A proline at the start of a short helix sat in the middle of this site, with small and nonpolar side chains beside it and arginines scattered around much of the rim. The target was D,D-heptose 1,7-bisphosphate phosphatase from Actinomycetes, and the binder was a 66-residue minibinder. Every structure and binding outcome here was computed, and nothing was measured.

Target sequence: MFFDRDGTLNAHVPRDGRRSSPRGTGEWRPLPGGAEAIASLREAGAHIAVVTNQPDLARGLLSWDVLDDLHGQLAGVDAAYTCPHTAAQRCRCRKPSSYWLRRAARELSVSLADSYLVGDRPTDAQAGLNAGLTAVLLVHSARTSGIPGLLYAPDLTSAAAAILRHRSHPQHH

Starting binder sequence: MTEEEFLNYAPGDFEDEAAEKLYEVFKNTDDEEEMRKKIKEVLKDFPEFEADDVLFYFLVLKEISQ

Co-folded model of the target and the binder:
């Protein structure tokens, strides 16, 4: 199981008219239902990994020590995988690349084809679908998607419940 | 969707000029192939972004904004 961090497990921070990442523990705001969602997926036997883009590391606006402190707020997460680059750096690991999803699957000995990603942005959906995940769930109003493998859920608890139902009744393609 | 809502879903690395041009394409175009063509034109000035990635972004946002 994969989770995005910002806008999914924790709130974005508004800066200069844009959504940004927390740069210190004082800006960390967990989103409701995250701990419960993770716990229910772990009870079902899932390994939990976070995959996150953190370009403030490259900008010098966030240190790895502070990032480690922020990730210490995450309960029930087996590993966190971080891209530290801006888009302009043209790295191979920044989402929508599936690089960290593939590496996390190898390190945790999990199948991508049996895995889900929960996120809040279209780049999360693209990273997960490009990796060959079962599905990606975007936290948004509960509407049906016309895009194969993309689902919507209104909150983290609903996303976890939808995953557990989907695993029990797999779609035949 | 409004320009503010569109920008809040942007990857966060769009330059303001790129974001404004892409919003105009998003707002004024519904045909997927026409979107792809217009996105490619905008992205000639912003080579750090891939046209197929931006197109996917638009398709998801069109669903969200219904």
């Amino acid at each position: 199981m994969f989770f995005d961090r910002d806008g999914t497990l924790n709130a974005h921070v508004p800066r200069d008219g844009r959504r940004s990442s927390p740069r210190g523990t004082g800006e960390w705001r967990p989103l409701p239902g995250g701990a419960e969602a993770i716990a229910s997926l772990r009870e079902a036997g899932a390994h939990i990994a976070v995959v996150t883009n953190q370009p403030d590391l490259a900008r010098g606006l966030l240190s790895w020590d502070v990032l480690d402190d922020l990730h210490g707020q995450l309960a029930g997460v087996d590993a966190a995988y971080t891209c530290p680059h801006t888009a302009a750096q043209r790295c191979r690991c920044r989402k929508p690349s599936s690089y960290w999803l593939r590496r996390a699957a190898r390190e945790l000995s999990v199948s991508l084809a049996d895995s889900y990603l929960v996120g809040d942005r279209p780049t999360d959906a693209q990273a997960g679908l490009n990796a060959g995940l079962t599905a990606v769930l975007l936290v948004h109003s509960a509407r049906t998607s016309g895009i194969p493998g993309l689902l919507y859920a209104p909150d983290l608890t609903s996303a976890a419940a939808a995953i557990l139902r989907h695993r029990s009744h797999p779609q035949h393609h | 969707m409004t320009e503010e809502e569109f920008l809040n879903y942007a990857p966060g690395d769009f330059e303001d000029e790129a974001a404004e041009k892409l919003y105009e394409v998003f707002k004024n175009t519904d045909d997927e192939e026409e979107m792809r063509k217009k996105i490619k034109e905008v992205l000639k000035d912003f080579p750090e972004f891939e046209a197929d990635d931006v197109l996917f972004y638009f398709l998801v946002l069109k669903e969200i904004s219904q």

In the starting model, binder helix 4 laid Y57, V60 and L61 against that proline, target P122, and reached target S145 and Y152 through E63. Nearer the N-terminus, binder D13 formed salt bridges with target R59 and R94, as did binder D16 with target R18. Each variant was made from, and compared with, the best design so far, called the parent.

N8Q lengthened a helix 1 asparagine that rested against target R19. Under this mutation, predicted binding was essentially unaffected, and the parent was kept. The glutamine still lay against R19 and hydrogen bonded to it, and also made a backbone hydrogen bond with target R121. Binder Y9 lost its hydrogen bond to target H140 and binder D13 left target A87, so the gains and losses may have cancelled.

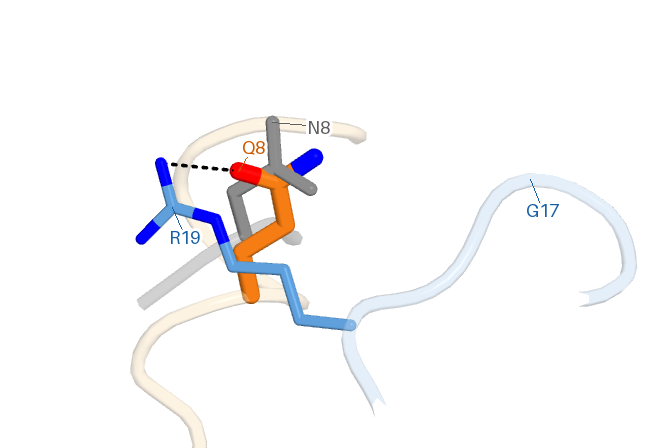
N8Q beside target G17 and R19, with the old side chain in gray, the new one in orange and target residues in blue. These views use one predicted model apiece and draw its polar contacts as dashes; only those that persist from model to model count as bonds in the text.

E15D shortened an acidic loop residue that had no steady contact with the target. When it was introduced, the prediction was tighter binding, and this variant became the parent. The aspartate made no lasting contact either, while binder Y9 and D13 lost their contacts with target H140 and A87, respectively. The contacts did not explain the gain.

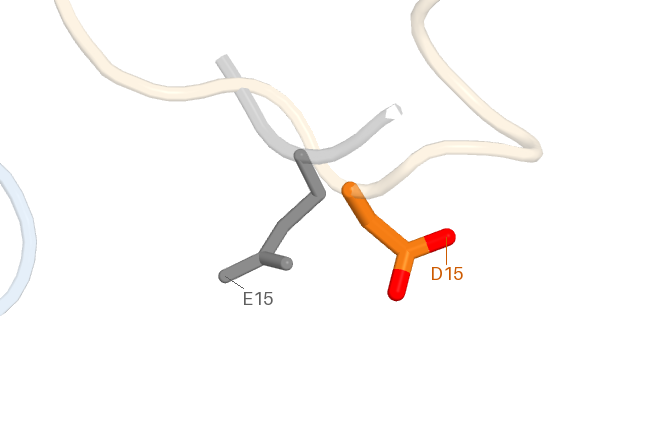
E15D, with no target residue near enough to be drawn.

P11Y/E50D changed a helix 1 proline, which in the parent made a backbone hydrogen bond with target R94, and a loop glutamate with no steady target partner. When the pair was applied, predicted binding went up sharply, and both mutations joined E15D in the new parent. Y11 packed against target R18, while D50 remained without a partner.

The neighbouring contacts also rearranged. Binder D16 gained a salt bridge with target R18, binder D13 traded its bridge with target R59 for one with R121, and a backbone hydrogen bond with R121 passed from binder N8 to Y9. An aromatic ring suits the flat, charged end of an arginine, so Y11 plausibly contributed, but neither mutation was tried alone.

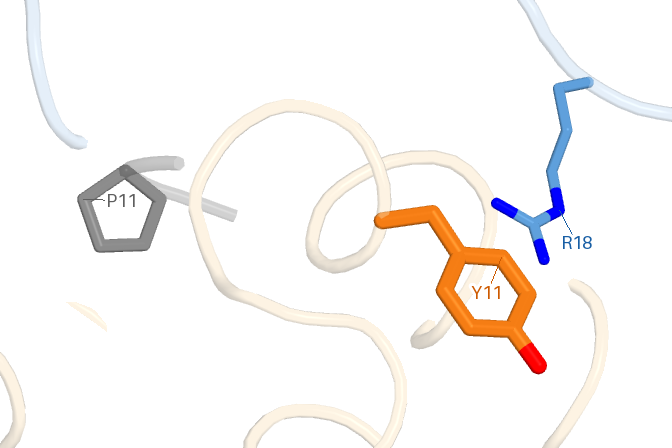
P11Y beside target R18, with the old binder laid onto the new pose.

G12A added a methyl group to a helix 1 glycine that only grazed target R94 and R121. With it, the binder was predicted to grip the target about the same, and the parent stood. The alanine made a backbone hydrogen bond with R94. There appeared to be room for a small side chain, but little to gain from it.

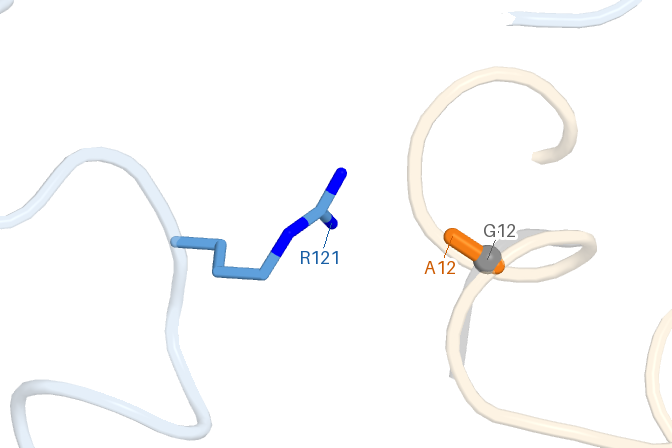
G12A beside target R121.

E48L/Y57F altered a loop glutamate lying against target A87, A88 and R90 and a helix 4 tyrosine lying against target P122 and T123. With both in place, the target was expected to be held more weakly, and the pair was dropped. L48 kept only R90, and F57 kept only P122. Binder Y9 and F49 lost their packing on target R121 and A87, respectively, although binder D13 gained a salt bridge with target R94. Thinner packing was a likely cause, but this variant alone could not apportion the loss.

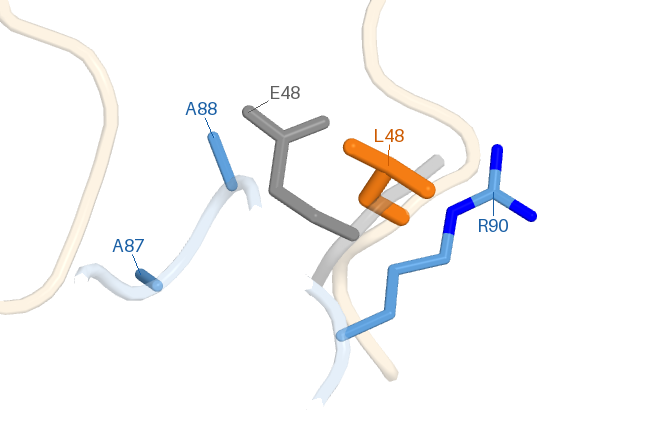
E48L beside target A87, A88 and R90.

E48Q removed the charge from that same glutamate by target A87, A88 and R90 while preserving its size. Following this mutation, computed binding was practically unaltered, and E48 was retained. Like leucine, the glutamine touched only R90. This suggested that neither the negative charge nor the contact with the two alanines mattered much.

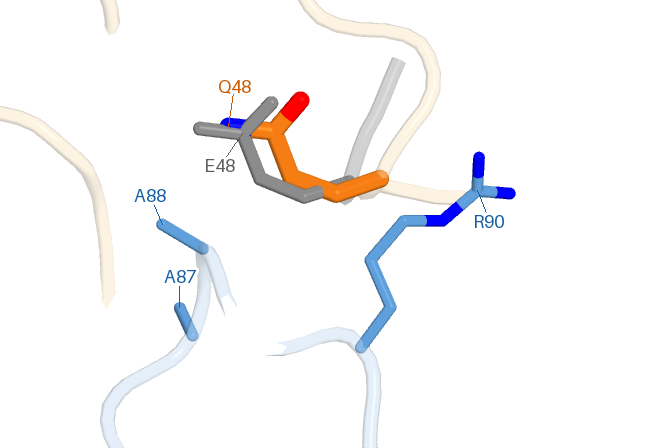
E48Q beside target A87, A88 and R90.

E63K reversed the charge of a helix 4 glutamate. That residue packed against and hydrogen bonded to target S145 and Y152, bonded to the backbone of target G146, and made a backbone hydrogen bond with target R143. Under E63K, modelled binding was worse, so the parent stayed. The lysine lay against target T144 and I147 instead, with a backbone hydrogen bond to T144, and binder I64 lost its hold on target H140, R143 and Y152. A carboxylate can accept hydrogen bonds from hydroxyls and backbone amides whereas a lysine side chain cannot, which probably unseated this end of the helix.

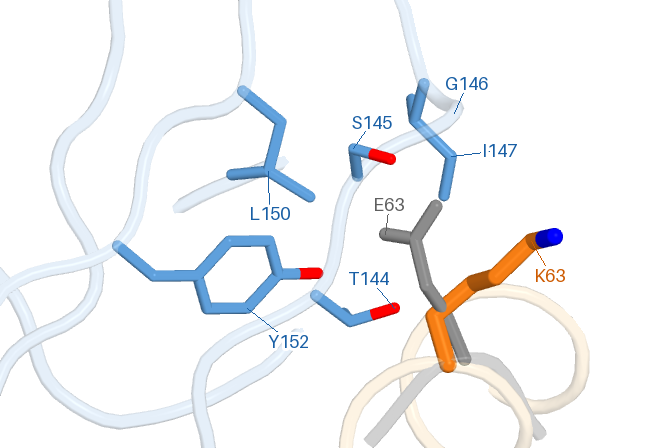
E63K among target T144, S145, G146, I147, L150 and Y152.

D52N neutralized a helix 4 aspartate that just brushed target Q126. Introducing it gave steady binding in the prediction, and it was not carried forward. The asparagine was equally marginal in its contact with Q126, consistent with a peripheral position where charge counted for little.

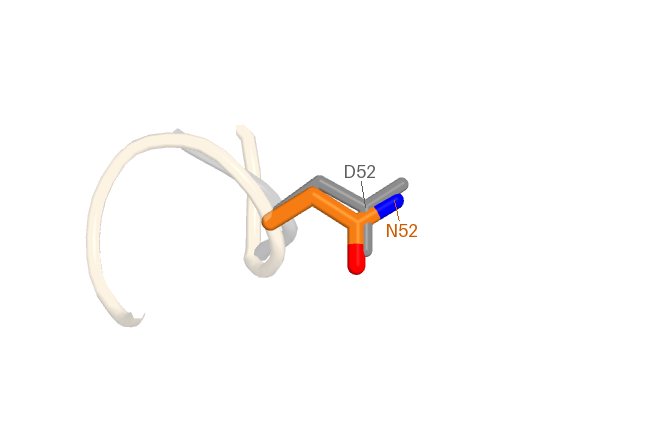
D52N, with no target residue close enough to be shown.

Y57F, now on its own, removed the hydroxyl from the tyrosine that covered target P122 and T123. When it was applied to the binder, predicted binding went down, and the tyrosine was kept. The phenylalanine stayed on P122 but no longer reached T123, which picked up a hydrogen bond from binder D13. The hydroxyl seemed to give the ring useful extra reach, and its loss may have been enough to account for the E48L/Y57F result.

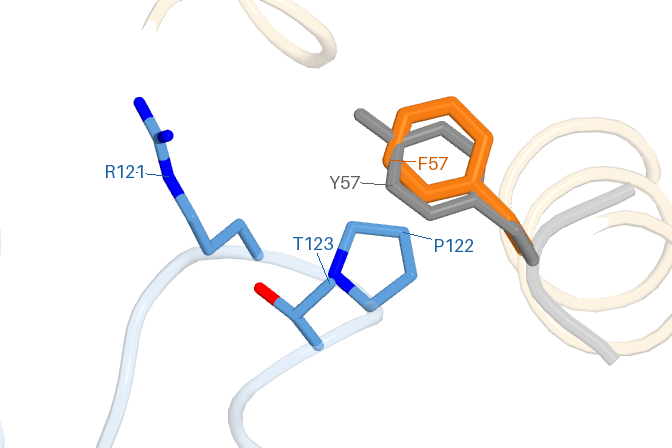
Y57F beside target R121, P122 and T123.

E63Y put an aromatic ring in place of the glutamate bonded to target S145, G146 and Y152. With this mutation, the binder gripped the target worse in the model, and the parent was unchanged. The tyrosine spread along target T144 through I147 and kept a hydrogen bond to the G146 backbone. The bonds to S145 and Y152 were gone, as were the backbone bonds from binder positions 63 and 64 to target R143. Broader packing apparently could not replace that polar network.

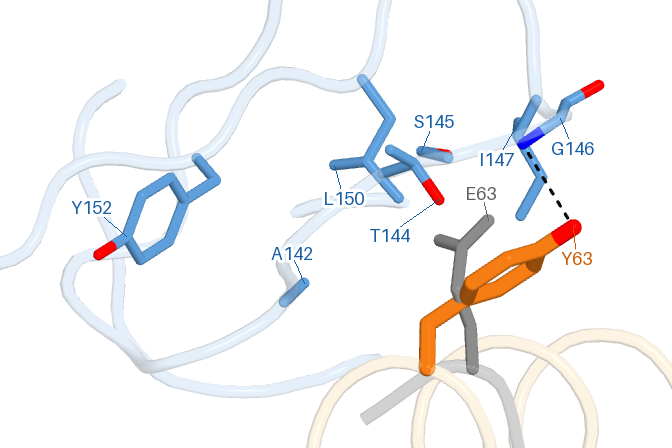
E63Y among target A142, T144, S145, G146, I147, L150 and Y152.

P47R replaced a loop proline that made a backbone hydrogen bond with target R90. With arginine there, the target was predicted to be held about equally tightly, and the proline stayed. The hydrogen bond disappeared, and the new side chain sat near the like charge of R90. Two flexible arginines at the edge of an interface may be screened by water, which could explain why no penalty emerged.

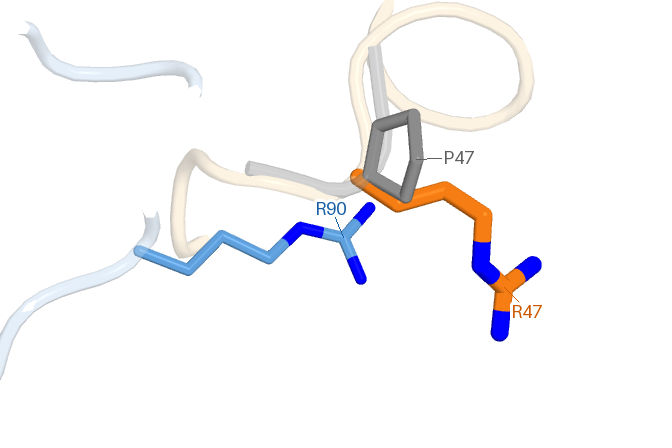
P47R beside target R90.

L61F enlarged a helix 4 leucine that sat against target P122. Following the mutation, predicted binding was reduced, and it was discarded. The phenylalanine made no steady contact with the target despite its greater size. The rigid ring probably could not settle against the proline as the branched leucine had.

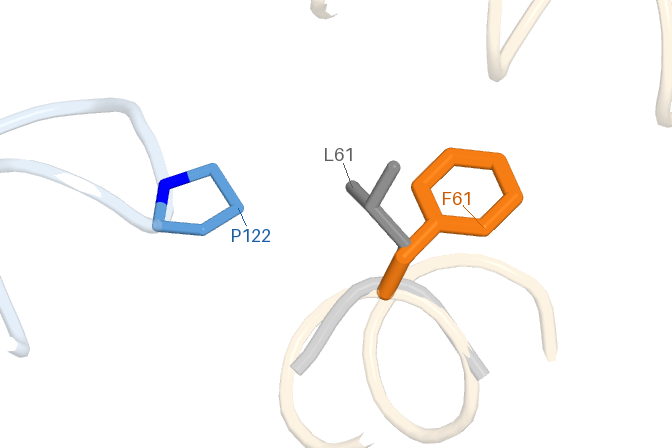
L61F beside target P122.

I64L moved the branch point of a helix 4 residue that packed against target H140 and Y152 and made a backbone hydrogen bond with target R143. Under I64L, computed binding was about the same, and the parent was kept. The leucine preserved the packing but lacked the bond to R143, suggesting that nonpolar cover of the two rings was the main job of this position.

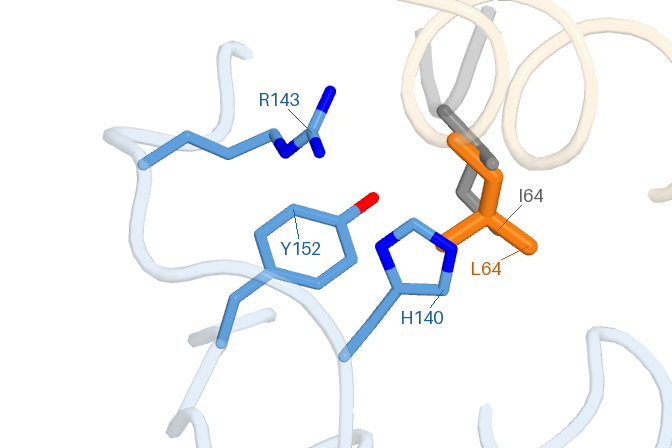
I64L beside target H140, R143 and Y152.

Y11Q/F49L replaced two binder aromatics, the tyrosine against target R18 and a loop phenylalanine against target A87. When they were introduced, the model showed looser binding, and neither was kept. Q11 hardly reached R18, and L49 had no steady target contact. Both rings appeared to span gaps that the smaller residues could not, although the loss could not be assigned to either one.

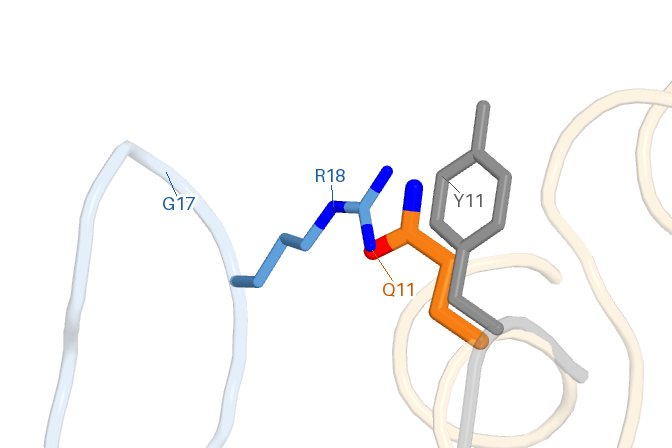
Y11Q beside target G17 and R18.

Y11L/E63R changed the tyrosine on target R18 together with the glutamate bonded to target S145, G146 and Y152. When this pair was applied, predicted binding fell steeply, and the parent remained. The variant could not be placed on the target with confidence, so its contacts could not be read. An arginine at 63 might have disrupted the hydrogen bonds as lysine did, and losing the ring at 11 might have added to the damage.

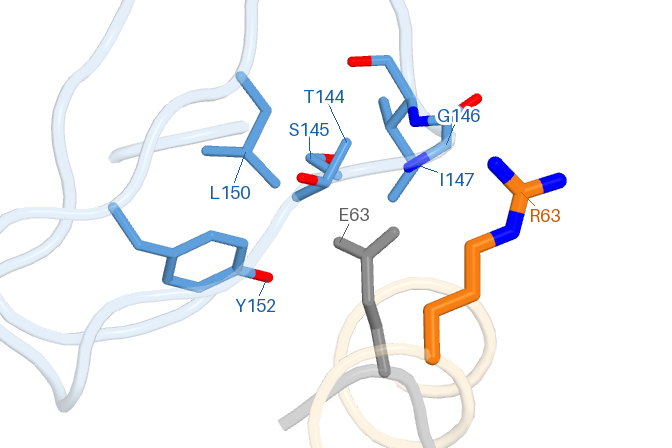
E63R among target T144, S145, G146, I147, L150 and Y152, with the variant laid onto the earlier design's pose.

Y11E/E63H put an acid in place of the tyrosine on target R18 and a histidine in place of the glutamate by target S145 and Y152. With these mutations, the binder was predicted to grip the target far worse, and they were set aside. E11 formed a salt bridge with R18 and a backbone hydrogen bond with target R121. H63 packed against target R143, G146, I147 and Y152, and hydrogen bonded to Y152 and the S145 backbone. However, binder F56, V60 and I64 lost their packing on target I147, L150 and H140, respectively. Poorer seating of helix 4 may have outweighed the new contacts, though the two mutations were not separated.

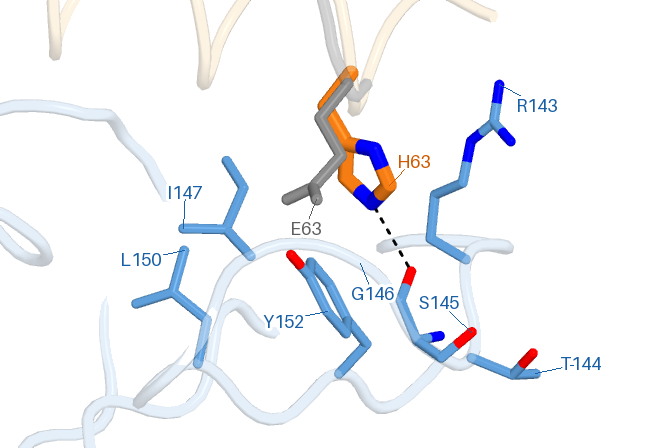
E63H among target R143, T144, S145, G146, I147, L150 and Y152.

The best design overall was P11Y/E15D/E50D, which had a confidently modelled interface and was predicted to bind far better than the starting binder.

Final binder sequence: MTEEEFLNYAYGDFDDEAAEKLYEVFKNTDDEEEMRKKIKEVLKDFPEFDADDVLFYFLVLKEISQ

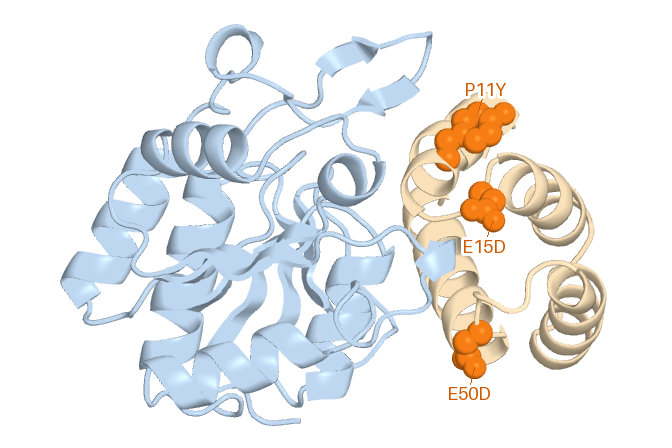
The whole final complex, with the target in pale blue, the binder in pale orange and the side chains that differ from the start as orange spheres.

Taken together, the predictions favored a closely fitted helix 4. Binder Y57, V60 and L61 surrounded target P122, while binder F56 covered target A125, Q126, L129 and I147. Tyrosine at 57 and leucine at 61 each did better than phenylalanine, and either isoleucine or leucine served at 64. Position 63 favored glutamate, hydrogen bonded to target S145, G146 and Y152. Lysine and tyrosine there each lowered predicted binding, and arginine and histidine appeared only in double mutants that fared far worse.

Toward target R18 and R121, the favored arrangement was a tyrosine at binder position 11 with aspartates at 13 and 16, though those two acids were never varied. Aspartate at 15 helped for no visible reason, and aspartate at 50 was only seen alongside Y11. Binder positions 8, 12, 47, 48 and 52 tolerated the single mutations tried without benefit. The predictions argued against giving up the rings at 11 and 49 together, and against trading the glutamate's hydrogen bonds or the packing of helix 4 for extra bulk or positive charge.